Antibody Fv designs against an MBD domain-containing protein from Strigamia maritima

The target is an MBD domain-containing protein from Strigamia maritima, possibly a single domain of it: MRKKPTQPVSIPPFKPRSKVERAPVPGKSGWIREQVQHQSGATAGQWVVYFYPPGQQVKLRSRPEVRSYCENELNEPYVAADYD

The starting antibody Fv is: VH: EVQLQESGPSLVKPSQTLSLTCSVTGDSVTSNSWSWIRKFPGNKLEYMGYIKYNGNTKYHPSLKSRISITRDTSKNQYYLQLNSVTTEDTATYYCASLRGDVWGAGTTVTVSS VL: DIVLTQSPATLSVTPGDSVSLSCRASQSVSPFLHWYQQKSHESPRLLIKYASIRLSGIPSRFSGSGSGTDFTLSINSVETEDFGMYFCQQTLYSPKTFGGGTKLEIK

Predicted complex (target, then binder):
Amino acid sequence: MRKKPTQPVSIPPFKPRSKVERAPVPGKSGWIREQVQHQSGATAGQWVVYFYPPGQQVKLRSRPEVRSYCENELNEPYVAADYD
Amino acid sequence: EVQLQESGPSLVKPSQTLSLTCSVTGDSVTSNSWSWIRKFPGNKLEYMGYIKYNGNTKYHPSLKSRISITRDTSKNQYYLQLNSVTTEDTATYYCASLRGDVWGAGTTVTVSS
Amino acid sequence: DIVLTQSPATLSVTPGDSVSLSCRASQSVSPFLHWYQQKSHESPRLLIKYASIRLSGIPSRFSGSGSGTDFTLSINSVETEDFGMYFCQQTLYSPKTFGGGTKLEIK
């Protein structure tokens, strides 16, 4: 059975950049879905999702925030499945 | 350009119902969501409630038993009804868009014997 | 209910001074914090929405900052037309609430 080599970690002086992907939200005109993948640390490979709504330059970090924006800023219902 | 104007009595007796009208021009009353907000003597603002574009309402919990917000699409107006008023309901009443970017000029209502 | 605590209650300044108005929330409301100005005998005027977004037509001397529970409205070089009341408002949680206000007055 072969062991992985153990080697000292040489950490660069700057932090690894997060991988960022952005795309329109299907069926939701003006909405952008942003996926950020952690590149290091205990959460490496995990994706987090943010939403950018039409009309305002704000980052929405959670489902309650998306719901609040839809209800207070947009005249439209919040349907959670639209933001999967 | 959207404009809002409050109308109604300036004096209401205790225990009576306060009824106010907000006239909406430049937008349809069903195309937006609309609020009632009041300012008490001493500059304290209270968000009383609102009527959504779909006709559903949300009210401040302290007012829920005596407040009603309704609308009339043919007149392009929405309304505040506040039952069983006391002197503590003396305030300037504003209609406003839910977003807060358009306000009426306000109407001062005094509740007094 | 979310309590918004504004400080100071009164701020006395000379035109040309720069000032900061504080709004603290009883729990996080970020970014759903908005700032209003109300001058004597006028209705409230929305200045800043979502903590930092200045509305069209609002002078660039007004700016908003902060997140979580701590928010600041800054006025760089106060002008005579700026005197009046300033209110913060949160719209994340029901009921929507206003702060108690800061009066900006001439020294």
């Amino acid at each position: 059975m072969r062991k992985k080599p153990t080697q000292p970690v040489s950490i660069p002086p700057f932090k690894p950049r997060s991988k960022v992907e952005r795309a329109p939200v299907p069926g939701k005109s003006g909405w952008i879905r942003e996926q950020v993948q952690h590149q290091s640390g205990a959460t490496a490979g995990q994706w987090v999702v943010y939403f950018y709504p039409p009309g305002q330059q704000v980052k929405l970090r959670s489902r309650p925030e998306v719901r609040s924006y839809c209800e207070n800023e947009l005249n439209e219902p919040y349907v959670a499945a639209d933001y999967d | 350009e959207v404009q809002l104007q409050e109308s109604g009595p300036s004096l209401v007796k205790p225990s009576q119902t306060l009824s106010l009208t907000c006239s909406v021009t430049g937008d349809s009353v069903t195309s937006n969501s609309w609020s009632w907000i009041r300012k008490f003597p001493g500059n304290k603002l209270e968000y009383m409630g609102y009527i959504k574009y779909n006709g559903n309402t949300k009210y401040h919990p302290s007012l829920k038993s005596r407040i009603s917000i309704t609308r009339d699409t043919s007149k392009n107006q929405y309304y505040l009804q506040l039952n069983s008023v006391t002197t503590e309901d003396t305030a300037t009443y504003y209609c406003a868009s839910l977003r807060g970017d358009v306000w009426g000029a306000g109407t001062t209502v005094t509740v007094s014997s | 209910d979310i309590v918004l605590t504004q400080s100071p209650a009164t701020l006395s300044v000379t035109p040309g001074d720069s000032v900061s108005l504080s709004c603290r929330a009883s729990q996080s409301v970020s970014p759903f914090l908005h700032w209003y100005q109300q001058k004597s005998h006028e209705s409230p005027r929305l200045l800043i929405k979502y903590a930092s977004i200045r509305l069209s037509g609002i002078p660039s001397r007004f700016s908003g900052s902060g997140s979580g529970t701590d928010f600041t409205l800054s006025i760089n070089s106060v002008e005579t037309e700026d005197f009046g009341m300033y209110f913060c408002q949160q719209t994340l949680y029901s009921p929507k609430t206003f702060g108690g206000g800061t009066k900006l007055e001439i020294k």

The site spans a helical stretch of the target, including Glu65, Ser68, Tyr69, Glu71, Asn72 and Glu73, and flanking loops around Gln56 to Leu60 and Asn75 to Pro77. At the start, VL covers the first loop and much of the helix, while VH meets the helix's end and the second loop. Antibody residues are labelled VH or VL and numbered sequentially along each chain; unlabelled residues are the target's. All structures and binding effects here are computed, not measured.

According to the structural model, the first design, VL Tyr50Leu with VL Ile53Leu in CDR-L2, decreases binding. VL Tyr50 lies against Gln56, Val58, Tyr69 and Glu73 and hydrogen-bonds to Glu73, whereas leucine only rests on the last two. VL residue 53 shifts from Gln57 to Gln56, and VH loses packing at Asn72 and a salt bridge to Glu73. Leucine may cover too little of what the ring spans, though the swaps are not separated. The start remains the parent sequence, which only an improved design replaces.

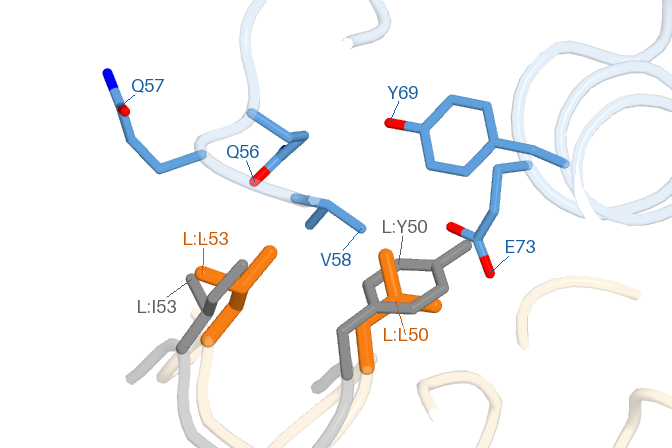
VL Tyr50Leu and VL Ile53Leu near Gln56, Gln57, Val58, Tyr69 and Glu73, with old side chains gray, new ones orange and target residues blue. Each close-up shows one of several predicted models, with close polar atoms joined by dashes; the text follows the consensus of the predictions, so the two can differ.

In silico, combining VH Ser33Gly, VH Leu98Phe and VL Ser30Lys should lower affinity sharply. In the parent sequence, VH Ser33 hydrogen-bonds to Asn75, VH Leu98 rests against Asn72 and VL Ser30 grazes Glu65. The variant cannot be placed reliably, so the missing hydroxyl and the bulkier ring are only possible causes.

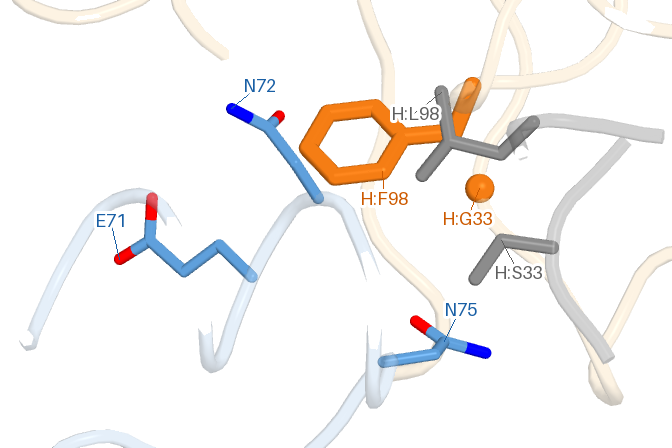
VH Leu98Phe and VH Ser33Gly beside Glu71, Asn72 and Asn75.

It seems that VH Ser33Arg with VH Arg99Lys, when placed in the parent sequence, is unfavorable to predicted binding. The new arginine reaches the backbone of Glu71, but the hydrogen bonds from VH Ser33 and VH Asn32 to Asn75 disappear. In CDR-H3, lysine still touches Glu73 without the old backbone hydrogen bond or salt bridge. The new contact apparently does not repay these losses.

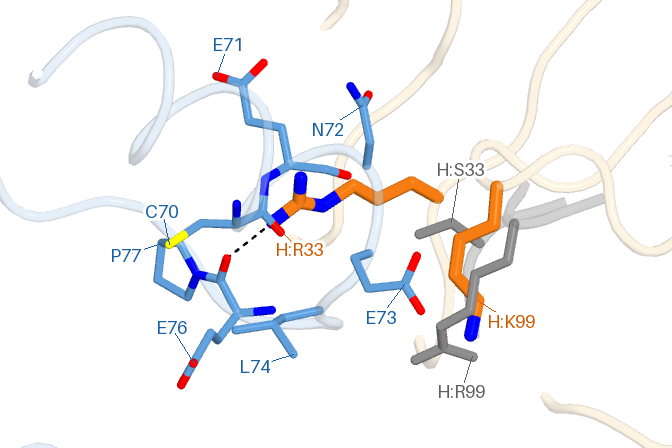
VH Arg99Lys and VH Ser33Arg around Glu71, Asn72 and Glu73.

The model predicts that VH Ser31Leu with VL Phe32Tyr greatly decreases binding. VH Ser31 only brushes Asn75, while VL Phe32, in CDR-L1, nestles among Leu60, Glu65, Ser68 and Tyr69. An added hydroxyl could be hard to accommodate there, but no dependable complex emerges and either swap could be responsible.

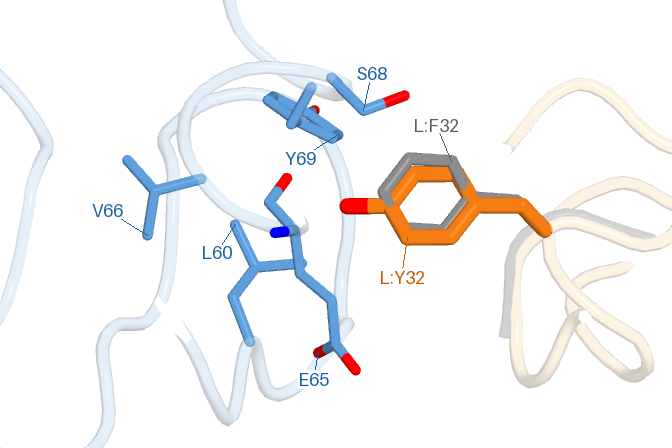
VL Phe32Tyr laid onto the parent pose, with Leu60, Glu65, Ser68 and Tyr69.

In silico, VH Ser33Gln, VH Arg99Glu and VL Phe32Tyr together should lower affinity substantially. The binding geometry becomes uncertain. Besides repeating the tyrosine, this design lengthens a small hydrogen-bond partner of Asn75 and turns the salt-bridge partner of Glu73 into an acid, which could repel it.

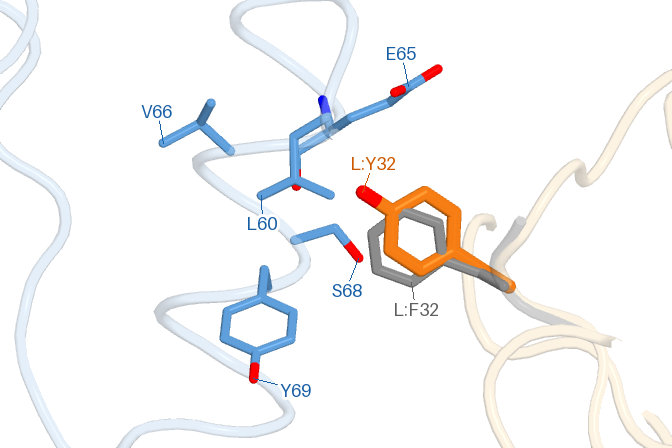
VL Phe32Tyr superimposed on the parent pose near Leu60, Glu65, Val66 and Tyr69.

Placed in the parent sequence, VH Ser33Gln with VH Arg99Tyr seems strongly unfavorable to modelled binding. Again there is no trustworthy pose, this time with VL untouched and no acid added. Changing these VH partners of Asn75 and Glu73 is enough, perhaps because glutamine or the rigid ring fits poorly.

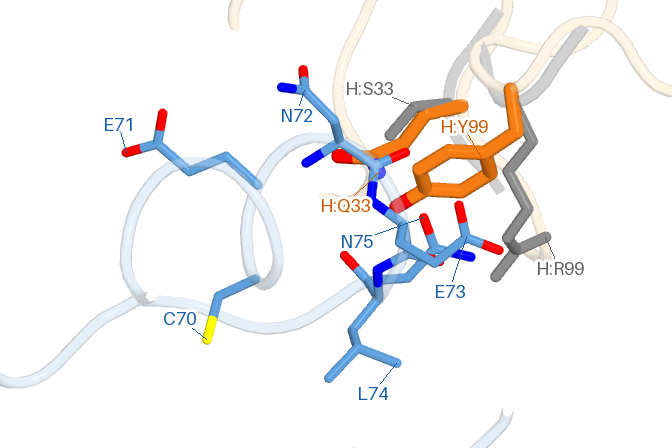
VH Arg99Tyr and VH Ser33Gln laid onto the parent pose near Glu71, Glu73 and Asn75.

According to the structural model, VH Asn32His, VH Lys52Thr and VL Phe32His together decrease binding severely. They replace a hydrogen-bond partner of Asn75, remove a positive charge near Glu71 and put a more polar ring beside Leu60 and Tyr69. Each is a plausible cost, and without a reliable structure none can be singled out.

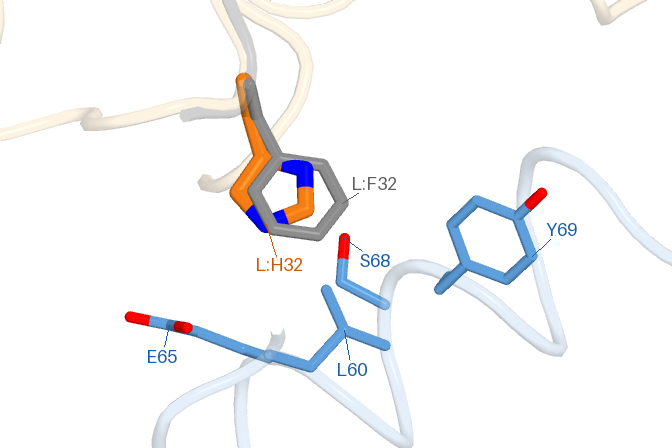
VL Phe32His overlaid on the parent pose among Leu60, Glu65, Ser68 and Tyr69.

In silico, a design with VH Tyr53Arg, VL Ile53Leu and VL Lys96Ser should have much lower affinity. In the parent sequence, VH Tyr53 in CDR-H2 lies over Asn75 and Glu76, VL Ile53 touches Gln57, and VL Lys96 in CDR-L3 hydrogen-bonds to Asn72. Arginine may not reproduce the ring's packing, and serine is probably too short to reach Asn72, but the new contacts cannot be resolved.

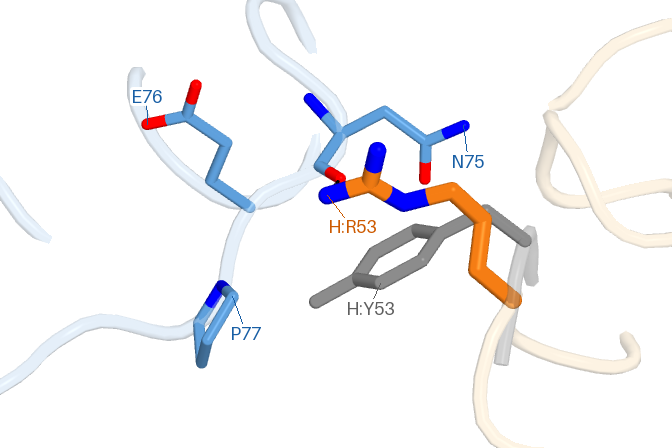
VH Tyr53Arg beside Asn75, Glu76 and Pro77.

It seems that VH Lys52Arg, VL Ile53Asn and VL Thr91Ile, placed together in the parent sequence, are favorable to predicted binding. Where lysine hardly reaches Glu71, VH Arg52 forms a salt bridge. VL Asn53 exchanges simple packing for hydrogen bonds to Gln56 and the backbone of Gln57, suiting that polar loop. VL Ile91 keeps the backbone hydrogen bonds to Ser68 and Asn72 and adds packing against Asn72. These gains apparently outweigh the loss of the VH Arg99 salt bridge to Glu73, and all three swaps are carried forward.

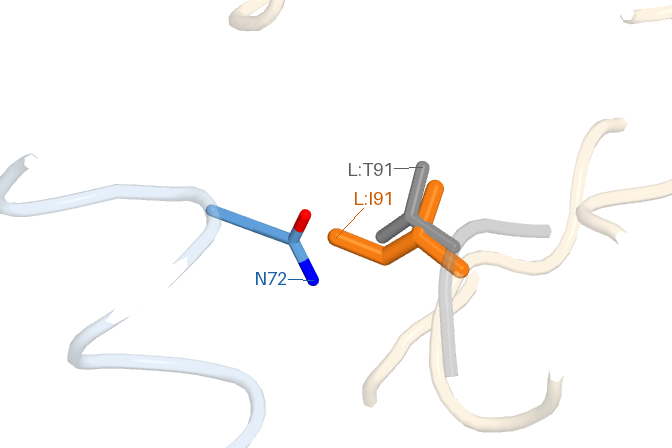
VL Thr91Ile next to Asn72.

According to the structural model, VL Phe32Asn alone greatly decreases binding relative to the new parent sequence. With a small polar amide replacing the ring against Leu60, Glu65, Ser68 and Tyr69, no convincing pose remains. This isolated swap suggests that the patch needs nonpolar cover.

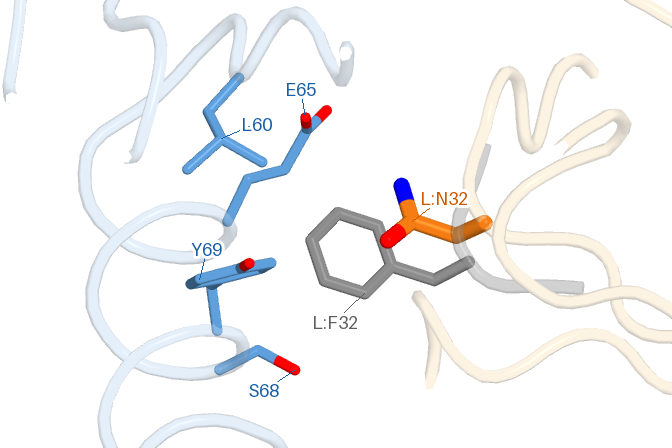
VL Phe32Asn among Leu60, Glu65, Ser68 and Tyr69.

In silico, VL Phe32Leu should not appreciably alter affinity. Leucine retains only the Glu65 contact, and VL Asn53 loses its bond to Gln56. In return, VH Arg52 bonds to the Glu76 backbone, VH Lys58 pairs with Glu71 and VL Pro31 meets Glu65. A smaller hydrophobic residue thus appears tolerable, possibly helped by these adjustments. The parent sequence keeps phenylalanine.

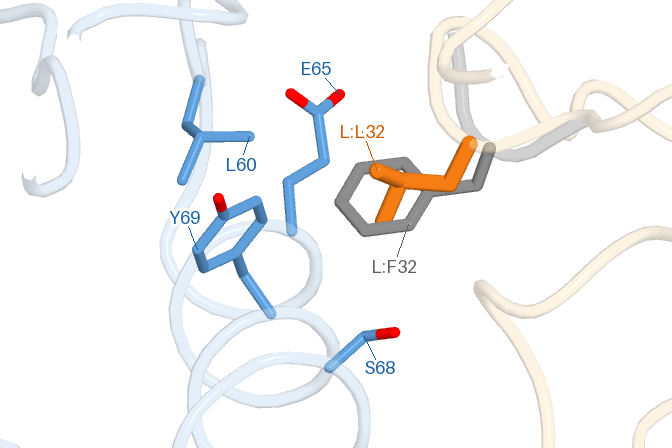
VL Phe32Leu among Leu60, Glu65, Ser68 and Tyr69.

The combination of VH Tyr50Asp, VL Phe32His and VL Lys49Ser seems highly unfavorable to computed binding. VH Tyr50 has no consistent target contact, but the framework residue VL Lys49 now forms a salt bridge with Glu73 in the parent sequence. The design removes that bridge, adds negative charge against an acidic site and makes VL position 32 more polar. Any of these might explain why it finds no settled pose.

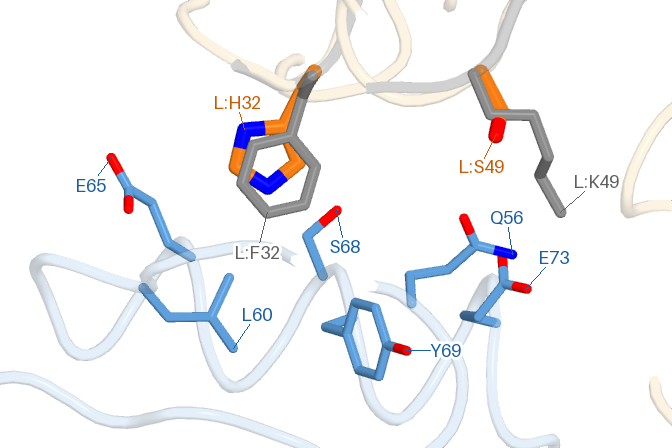
VL Phe32His and VL Lys49Ser laid onto the parent pose near Gln56, Leu60, Tyr69 and Glu73.

According to the structural model, VH Leu98Val, VL Ser30Arg and VL Asn53Leu together leave binding essentially unaffected. Valine sits against Asn72, which VH Leu98 now only skims, and VL Arg30 gets no more hold on Glu65 than serine does. VL Leu53 gives up the loop hydrogen bonds for contact with Gln57, and VL Tyr50 leaves Gln56. New bonds from VH Arg52 to the Cys70 and Glu76 backbones, and a VH Lys58 salt bridge to Glu71, may compensate. None of the swaps is kept.

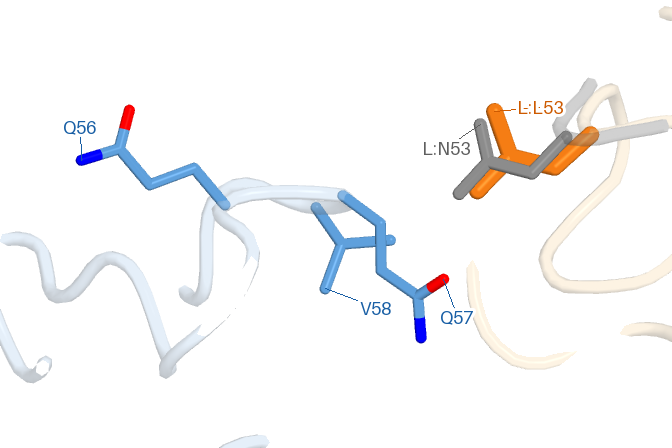
VL Asn53Leu beside Gln56, Gln57 and Val58.

In silico, VL Leu92Tyr in CDR-L3 should leave affinity about where it is. Leucine touches Glu65, and tyrosine extends this to Pro64 and Ser68. However, VL Phe32 loses Leu60, VL Asn53 loses its bond to Gln56 and VL Ile91 loses its backbone bond to Ser68. The larger ring appears to trade contacts evenly and is not adopted.

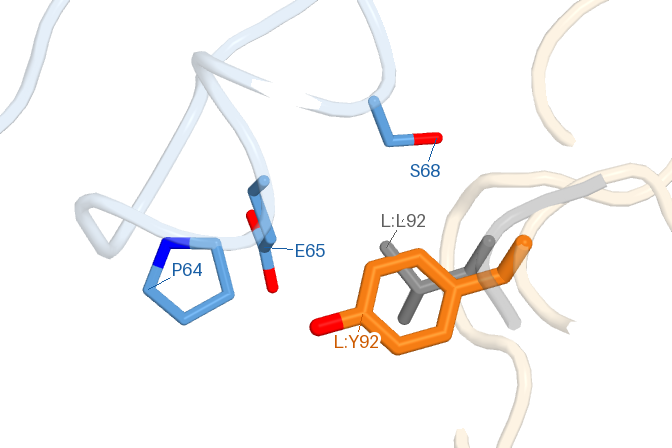
VL Leu92Tyr beside Pro64, Glu65 and Ser68.

It seems that VH Arg99Thr with VL Tyr50Phe, when placed in the parent sequence, is favorable to predicted binding. Both positions give up hydrogen bonds to Glu73, yet threonine still touches it and phenylalanine still spans Gln56, Val58, Tyr69 and Glu73. Packing against Asn72 passes from VL Ile91 to VL Lys96. The contacts do not readily explain the gain, though burying fewer polar groups may help. Both swaps join the parent sequence.

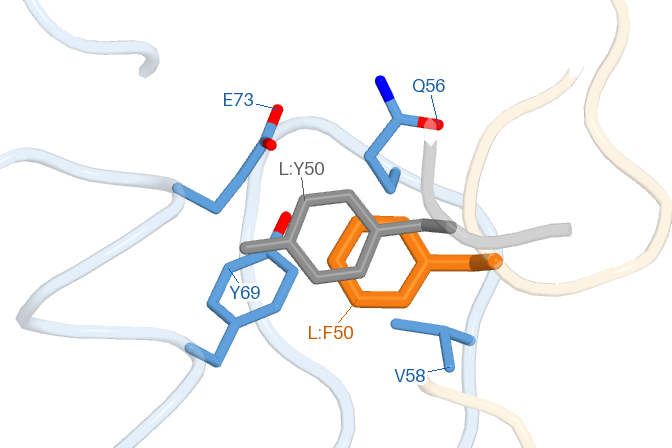
VL Tyr50Phe against Gln56, Val58, Tyr69 and Glu73.

The model predicts that VH Ser33Ile with VL Lys49Arg decreases binding steeply. Isoleucine cannot supply serine's side-chain hydrogen bond to Asn75, and arginine, though still positive, may not fit where lysine pairs with Glu73. The complex is too uncertain to distinguish these explanations.

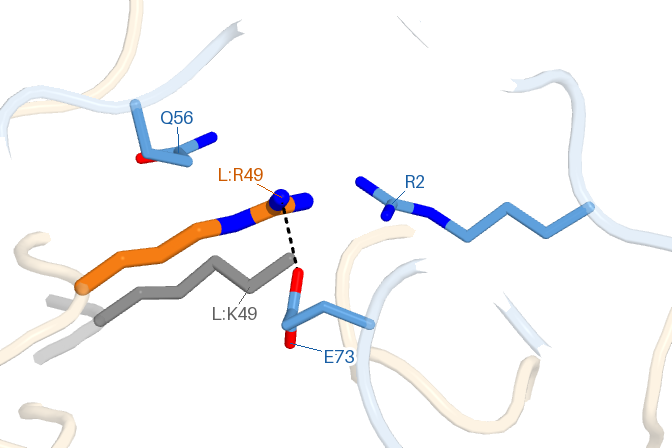
VL Lys49Arg near Arg2, Gln56 and Glu73.

In silico, VL Ser30Gly in CDR-L1 should raise affinity. Serine and glycine alike only graze Glu65, and the new contact lies elsewhere, between VL Leu92 and Pro64. The effect is probably indirect, with glycine perhaps letting neighboring loops settle against the helix. This swap is carried forward.

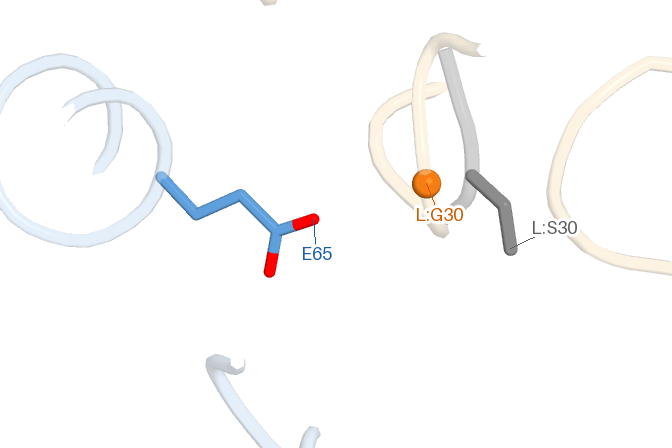
VL Ser30Gly near Glu65, with the old binder laid onto the new pose.

Adding VH Ser31Asn, VH Thr99Arg and VL Phe32Glu to the parent sequence seems unfavorable to modelled binding. VH Asn31 makes only glancing contact with Asn75, and VH Arg99 regains its bond to the Glu73 backbone. VL Glu32 hydrogen-bonds to Ser68 but forfeits the ring's packing and brings a like charge close to Glu65, the likeliest cost. The contacts do not explain why this drop is milder than with asparagine there. The parent sequence stands.

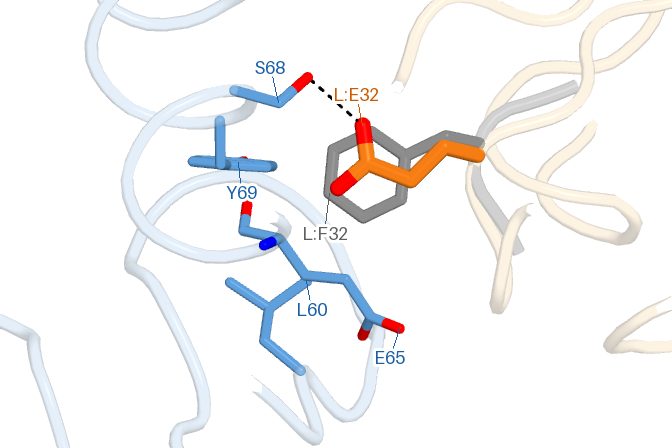
VL Phe32Glu among Leu60, Glu65, Ser68 and Tyr69.

The best design, predicted to bind far better than the start, carries VH Lys52Arg, VH Arg99Thr, VL Ser30Gly, VL Tyr50Phe, VL Ile53Asn and VL Thr91Ile: VH: EVQLQESGPSLVKPSQTLSLTCSVTGDSVTSNSWSWIRKFPGNKLEYMGYIRYNGNTKYHPSLKSRISITRDTSKNQYYLQLNSVTTEDTATYYCASLTGDVWGAGTTVTVSS VL: DIVLTQSPATLSVTPGDSVSLSCRASQSVGPFLHWYQQKSHESPRLLIKFASNRLSGIPSRFSGSGSGTDFTLSINSVETEDFGMYFCQQILYSPKTFGGGTKLEIK

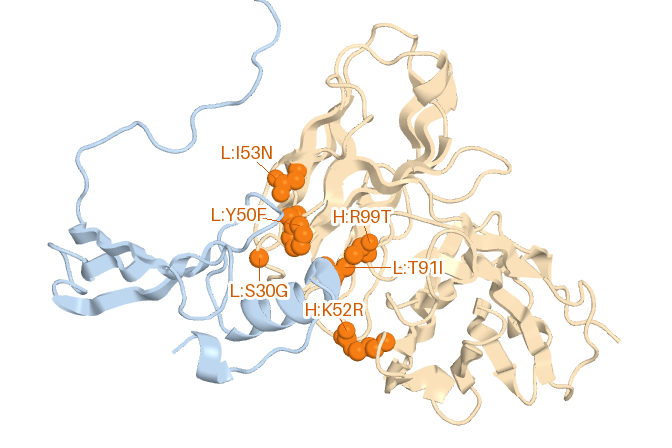
The final complex, with the target pale blue, the binder pale orange and side chains that differ from the start as orange spheres.

The predictions favor a nonpolar center, with VL Phe32 covering Leu60, Glu65, Ser68 and Tyr69 and an aromatic ring at VL position 50 spanning Gln56, Val58, Tyr69 and Glu73. Leucine is tolerated at VL position 32, and glycine helps nearby at VL position 30. Around this center, they favor well-placed positive charges, VH Arg52 at Glu71 and VL Lys49 at Glu73, while a small neutral threonine suffices at VH position 99. Hydrogen bonds complete the interface: VH Asn32 and VH Ser33 to Asn75, beside the VH Tyr53 ring; VL Lys96 and the VL Ile91 backbone to Asn72; and VL Asn53 to Gln56 and Gln57.

The predictions argue against polar or acidic residues at VL position 32, against replacing VH Ser33, and against adding acids opposite this glutamate-rich helix. Of these cautions, only asparagine at VL position 32 is tested alone; the rest are inferred from combined swaps.